# Reshaping a minibinder for a RelE/ParE family toxin

Our starting design was a helical minibinder of 74 residues, modelled against a type II toxin-antitoxin system RelE/ParE family toxin from Bacteroidota.

The target: MDYIIEFADKAQFELFDGWSWYEMQQTGLGNRFEDEVYKKIEQVRKNPLFYMVVGKHRQANTEVFPYVIVFRIEKKRNVIWIASIFHTSRHPKRKNR

The starting design: MTNKEKLEIRLALLKSAIRNAERGEGGGAEVLRIIKWLASRVDNPELRDRLIENASAAPEELIAIFEEAAEAAQ

The predicted pose of the binder on its target:
Amino acid sequence: MDYIIEFADKAQFELFDGWSWYEMQQTGLGNRFEDEVYKKIEQVRKNPLFYMVVGKHRQANTEVFPYVIVFRIEKKRNVIWIASIFHTSRHPKRKNR
Amino acid sequence: MTNKEKLEIRLALLKSAIRNAERGEGGGAEVLRIIKWLASRVDNPELRDRLIENASAAPEELIAIFEEAAEAAQ
């Protein structure tokens, strides 16, 4: 199964903002955050149906950093669409709209 | 993850940024920030400098330079 990864503009900005925030806290910490997000995205690409459905999307949590990857499967295009990458502890109750 | 696998995800980020901008989504300045950020992740200094100097270049040129960086990665 070779899904192609695509990102919504919101997800790209959230990833960059998250990287920037952690890197300002400690040099190299943003890179570790980025690496964890990439690892989870690859896990999602390999087994997307493993992850819980929430509304019209699915959600996967990063393991160390408190982030949620919100995605959906677009089977016709062979794409996994990453809709959002948001920080749950910083924005509790915030929903992807 | 290998360095090559990470660069392949970064290439997907670049392609998505370009396509979203072509559809009129997001601002040009924000897209440029994403491109410059992705360029900074390239270890080869000559390719990194080419990406930064060409950050406003045509999409095909940016993708080609980034693909060259990914092919060189181990």

The binder's first helix lay across the target, running from helical residues D35 and Y38 to the strand bearing E6 and F7. Its second helix covered the target's F13, F16 and W19.

Every structure and every change in binding here came from computer prediction, with nothing measured at the bench. Each candidate was built on the best design so far, the working design, and compared with it.

## K6H + E30F

Let's begin with both helices. In the first, K6 formed a salt bridge with target D35 and rested against target Y38; in the second, E30 lay on target F13. The pair was predicted to impair binding.

H6 hydrogen-bonded to D35, but histidine is mostly uncharged, so trading away the salt bridge may have been costly. F30 touched target Q12 and F13, while binder I34 lost its hold on F13.

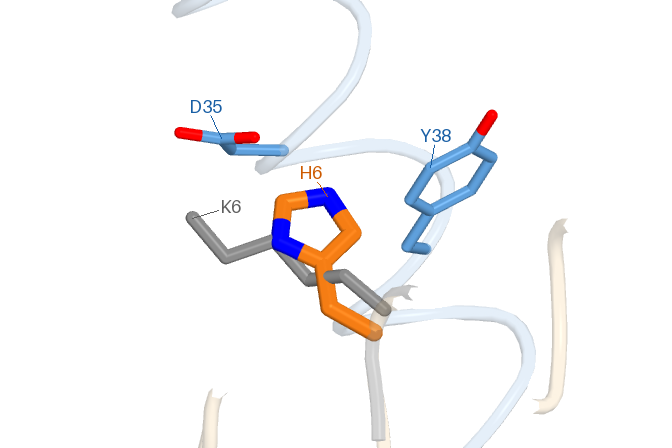
K6H beside target D35 and Y38, with the old side chain gray, the new one orange and target residues blue. In every panel, a dashed line is a polar contact in that particular model; the text follows the consensus of the predictions, so the two can differ.

## R10Q + R19Q

Both arginines sat in the first helix. R10 paired with target E34 and leaned on target Y38, while R19 paired with target E6. The modelled interface was essentially unchanged in quality, and the working design stayed.

Q10 kept the Y38 contact, and Q19 only grazed E6. Both salt bridges seemed dispensable, although a new one between binder E5 and target K46 may have compensated.

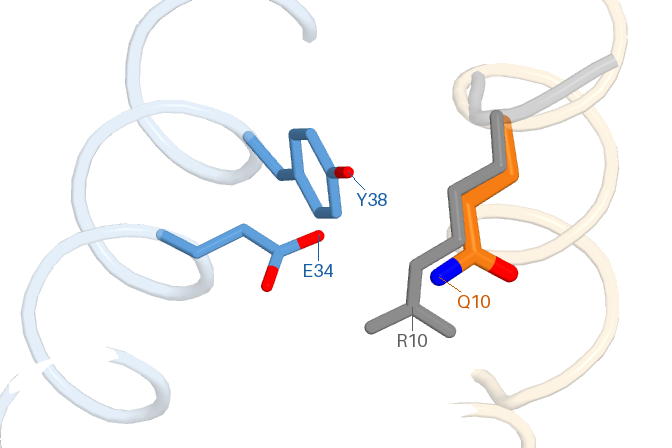
R10Q with target E34 and Y38.

## R10Q + E30G

Here R10 again gave up its charge beside target E34, and E30 lost the side chain that met target F13. Predicted binding held level.

Q10 stayed on target Y38, whereas G30 made no lasting contact. Apparently E30 contributed little.

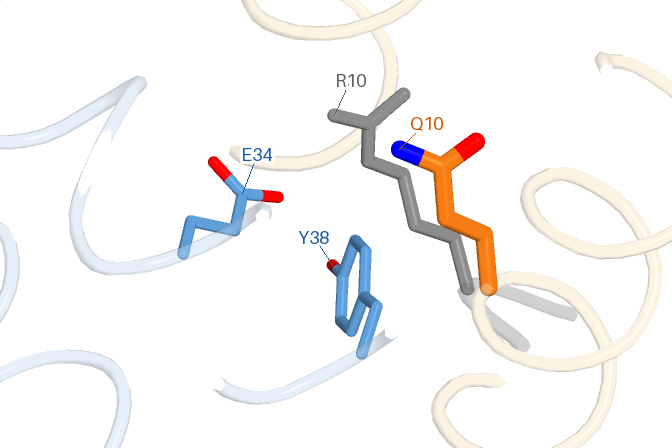
R10Q near target E34 and Y38.

## A17T + K36E

A17, in the first helix, merely brushed target Q12, and K36, in the second, had no steady partner. This candidate was a better predicted binder and became the working design.

T17 nestled against Q12 and hydrogen-bonded to it, although binder L13 lost some contacts. Threonine's hydroxyl suits a glutamine neighbour, making it the likelier source of the gain. E36 made no steady contact, but an indirect contribution remained possible.

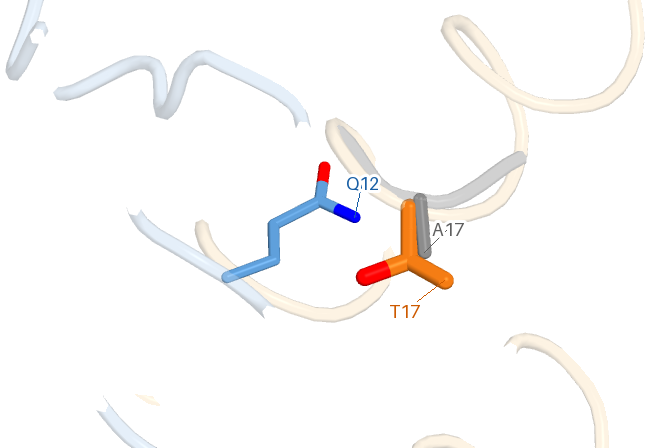
A17T beside target Q12.

## K6E + R19M

These replacements removed the positive charges facing target D35 and E6, respectively. The modelled interface deteriorated sharply.

E6 of the binder now put a negative charge beside D35, M19 found no partner, and the binder shifted. Since losing R19 had been tolerated earlier, repulsion at position 6 was the more plausible cause.

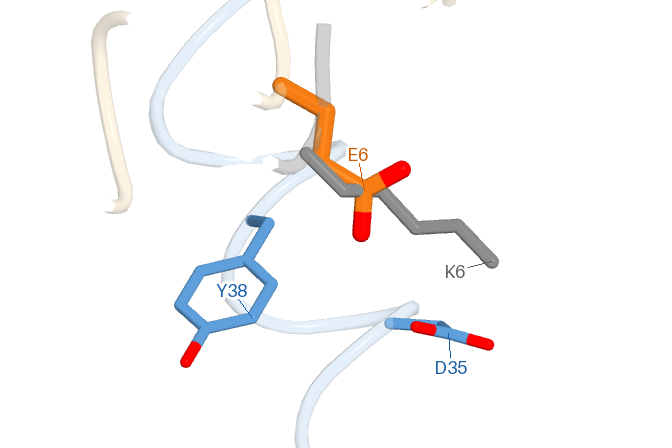
K6E with target D35 and Y38.

## S16H + R41L

S16, in the first helix, sat against target F7 and hydrogen-bonded to its backbone. R41, in the second, formed a salt bridge with target E34. The result was a much poorer predicted binder.

The binder moved, leaving H16 just skimming target D9 and L41 without a contact. A ring may not fit where serine approached the strand so closely, though the lost salt bridge could also have mattered.

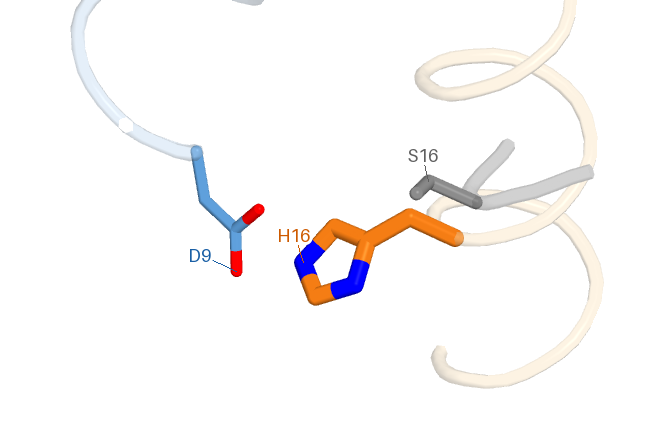
S16H and target D9, with the two designs superimposed.

## G26S + A70V

G26 lay in the loop between the first two helices, scarcely reaching target D9 and F13. A70, in the fourth helix, was off the interface. The pair was predicted to improve binding, and both replacements joined the working design.

S26 hydrogen-bonded to D9 and settled against F13. A small hydroxyl-bearing side chain plausibly served both the acid and the ring. V70 made no steady contact, and its share was unknown.

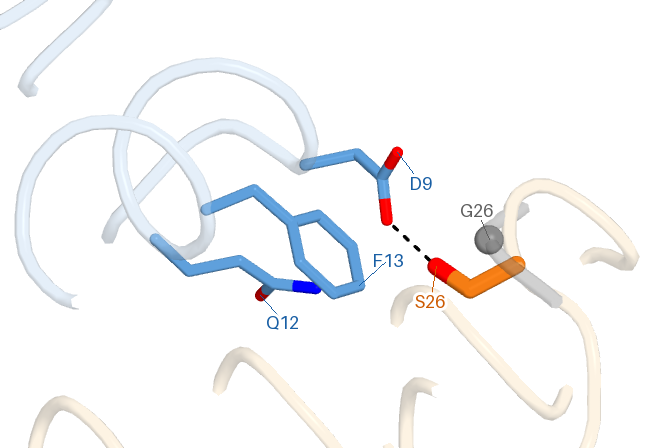
G26S among target D9, Q12 and F13.

## N3K + I9A

Back in the first helix, N3 had no steady partner, while I9 lay against target Y38. The modelled interface deteriorated.

K3 found no partner either. A9 still reached Y38, but binder K6 no longer did. A lone methyl group probably covered this aromatic patch less well than isoleucine.

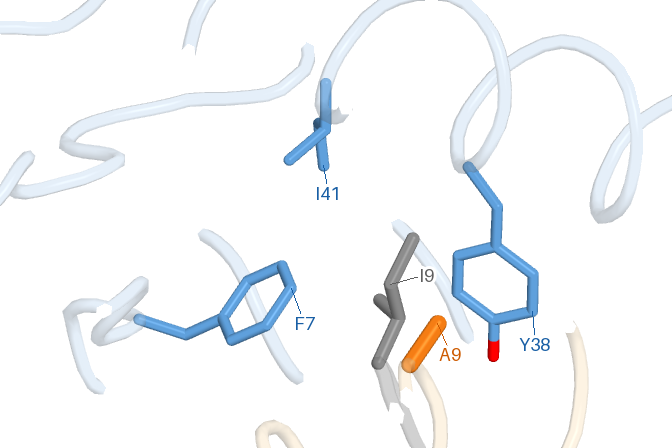
I9A with target F7, Y38 and I41.

## I9A + A21Y

The same trimming beside target Y38 came next with a tyrosine at A21, a first-helix position off the interface. This was a poorer predicted binder.

Y21 gained no contact. A9 stayed on Y38, but binder K6 lost that ring and binder A12 lost target I5, suggesting looser packing along the helix.

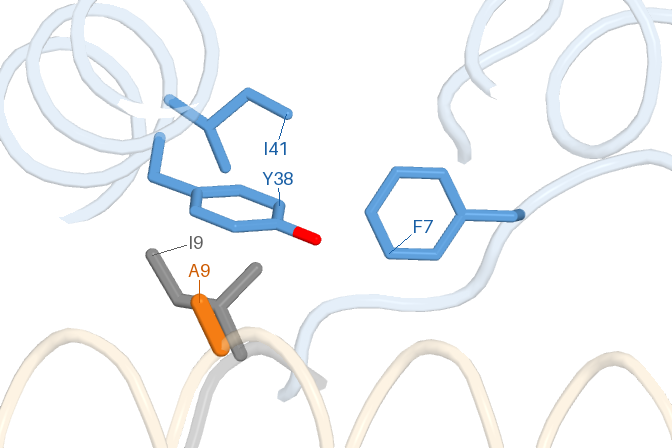
I9A near target F7, Y38 and I41.

## I9A + R10Q

Now two neighbours on target Y38 changed together, with R10 also surrendering its salt bridge to target E34. The combination was predicted to impair binding.

Both still touched Y38, and Q10 hydrogen-bonded to E34, but binder A12 again left target I5. Given the earlier tolerance of R10Q, suspicion fell on the alanine.

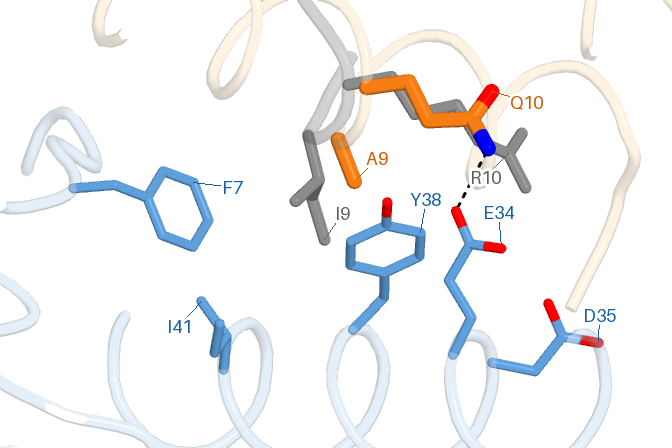
I9A and R10Q with target F7, E34, D35, Y38 and I41.

## I9A + L47K

This candidate shortened I9 at target Y38 and charged L47, a third-helix residue with no steady target contact. The modelled interface deteriorated severely.

No reliable binding arrangement emerged, so there were no contacts to interpret. The drop exceeded those of the other I9A candidates; perhaps lysine disturbed the binder's own hydrophobic packing.

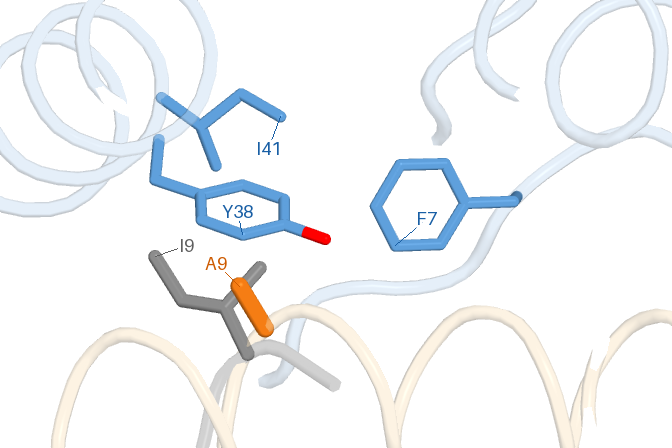
I9A with target F7, Y38 and I41, the candidate overlaid on the working design.

## R10Q + E30G, revisited

This pair returned on the updated working design, where R10 still met target E34 and Y38, and E30 met target F13. Predicted binding was about the same, and neither replacement was kept.

Q10 hydrogen-bonded to both of the arginine's partners, while G30 hardly reached F13. A neutral polar side chain seemed sufficient at position 10.

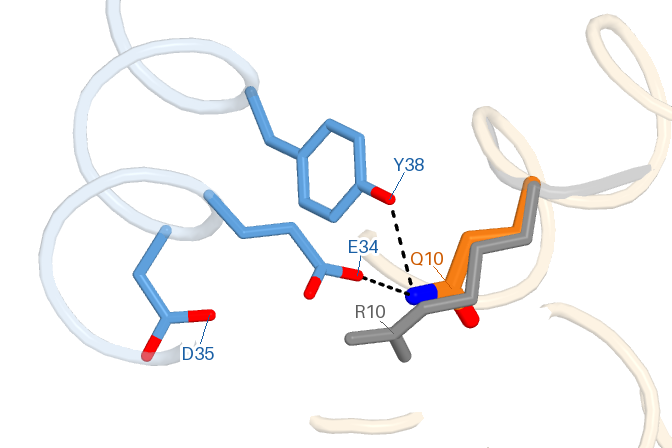
R10Q with target E34, D35 and Y38.

## I9A + R19Q

Here the isoleucine on target Y38 was replaced along with the arginine paired with target E6. The candidate was a poorer predicted binder.

Q19 made only glancing contact with E6. A9 remained on Y38, but binder K6 and A12 lost their packing on target Y38 and I5, respectively. That recurring pattern again implicated I9A.

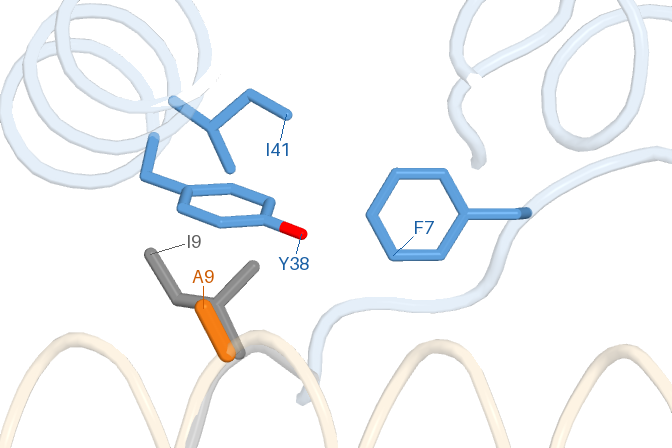
I9A beside target F7, Y38 and I41.

## L13K + E25D

L13, midway along the first helix, pressed against target F7 and Q12. Loop residue E25 touched target D9 despite their like charges. The pair was predicted to impair binding greatly.

The binder slid, with K13 barely reaching Q12 and D25 out of contact. Placing a charge against the F7 ring was the likelier problem, since such sites generally prefer hydrocarbon.

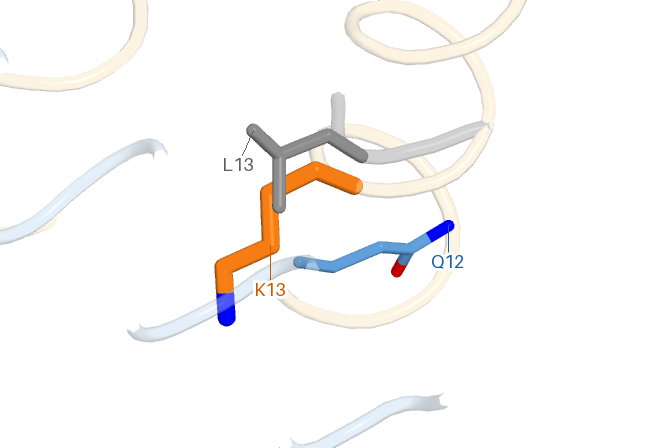
L13K and target Q12, with the two designs superimposed.

## I9K + N20I

I9 rested on target Y38. N20, further along that helix, touched target D9 and hydrogen-bonded to target Q12 and the F7 backbone. The modelled interface deteriorated markedly.

Yet K9 reached target I5, Y38, I41 and E42, forming a salt bridge with the last, albeit near positively charged target R45. I20 touched target D9 and F13 but could not reproduce asparagine's hydrogen bonds. The wider contacts evidently failed to offset those lost bonds, a poorly placed charge, or both.

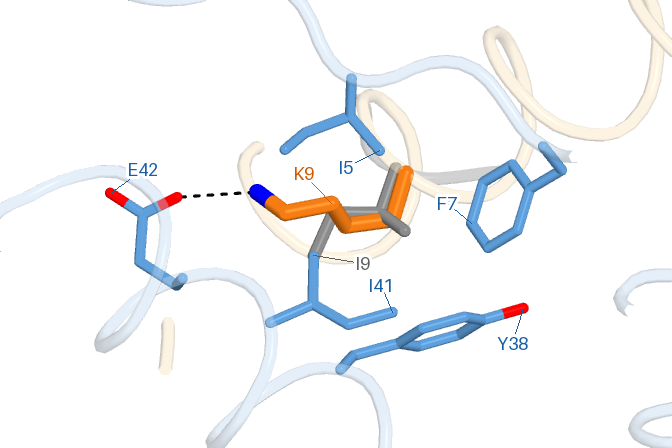
I9K among target I5, F7, Y38, I41 and E42.

## R10Q + K15R

R10, the partner of target E34 and Y38, was changed alongside K15, a first-helix residue off the interface. Predicted binding showed no real change, so the working design stood.

Q10 again hydrogen-bonded to both partners, probably standing in for arginine, and R15 stayed out of contact.

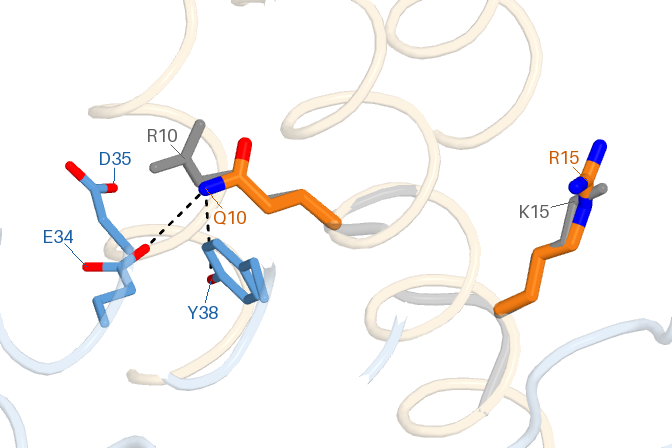
R10Q beside target E34, D35 and Y38.

## I9V + E25Q

These replacements shortened the side chain on target Y38 by one carbon and neutralized the one beside target D9. The candidate was a comparable predicted binder and was not adopted.

V9 retained Y38, suggesting that a branched hydrophobic residue sufficed. Q25 kept touching D9, and relieving the like charges brought no evident benefit.

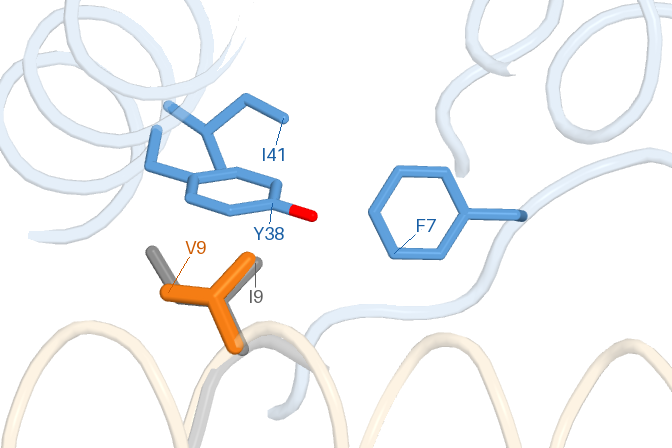
I9V with target F7, Y38 and I41.

## T17Q + N20A

T17 and N20 both hydrogen-bonded to target Q12, and N20 also held the backbone of target F7. Changing them together gave a far poorer predicted binder.

The binder was displaced: Q17 only brushed target F13, and A20 had no partner. This polar cluster probably helped position the helix, though the two losses could not be separated.

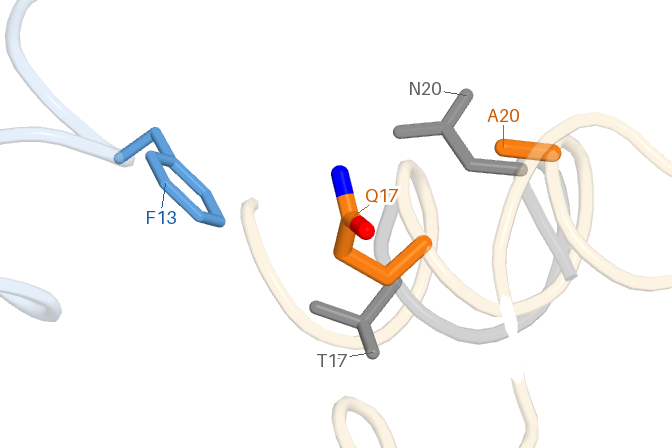
T17Q and N20A with target F13, the two designs superimposed.

## R10H + W37F

R10 met target E34 and Y38, while W37, in the second helix, spanned target L15, F16, W19 and E34. The pair was predicted to impair binding substantially.

H10 hydrogen-bonded to Y38 but lost E34. F37 retained only F16 and W19. The smaller ring likely left this broad patch underfilled, although histidine may have shared the blame.

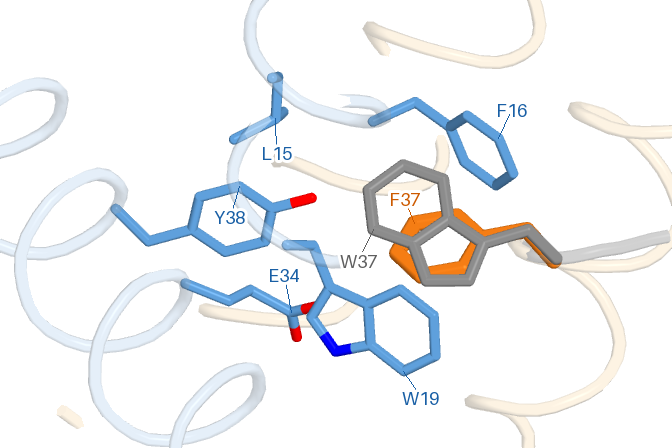
W37F with target L15, F16, W19, E34 and Y38.

## The design that emerged

The best design carried A17T + K36E + G26S + A70V. It was a far better predicted binder than the starting design, with a confidently modelled interface.

Its sequence: MTNKEKLEIRLALLKSTIRNAERGESGGAEVLRIIEWLASRVDNPELRDRLIENASAAPEELIAIFEEAVEAAQ

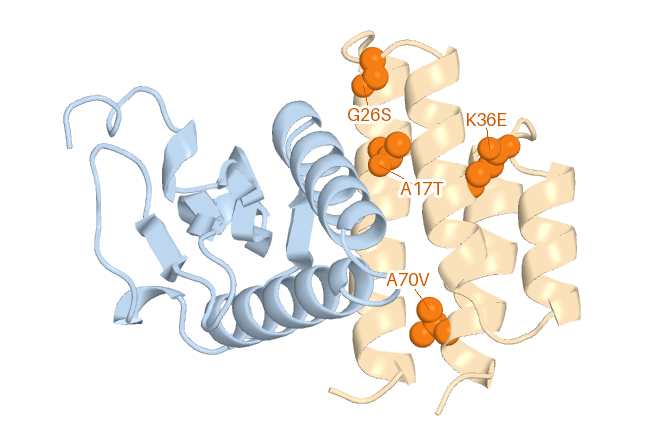
The final complex, with the target pale blue, the binder pale orange and side chains that differ from the start as orange spheres.

## What this target wanted

Because replacements came in pairs, these preferences remained inferences. The predictions favored hydrophobic cover for the target's aromatic residues: isoleucine or valine at binder position 9 against Y38, leucine at 13 against F7, and tryptophan at 37 across L15, F16 and W19.

They also favored compact hydrogen-bonding side chains, with binder S16 and N20 on the target's F7 backbone, T17 and N20 on target Q12, and S26 on target D9. Lysine at binder position 6 suited target D35, and R41 seemed worth keeping opposite target E34. Binder positions 10, 19, 25 and 30 were more forgiving, with glutamine tolerated at the first three and glycine at the last.

The predictions argued against an acid at binder position 6, alanine at 9, lysine at 9, 13 or 47, a bulky ring at 16, a smaller ring at 37, and any loss of the hydrogen bonds made by 17 and 20.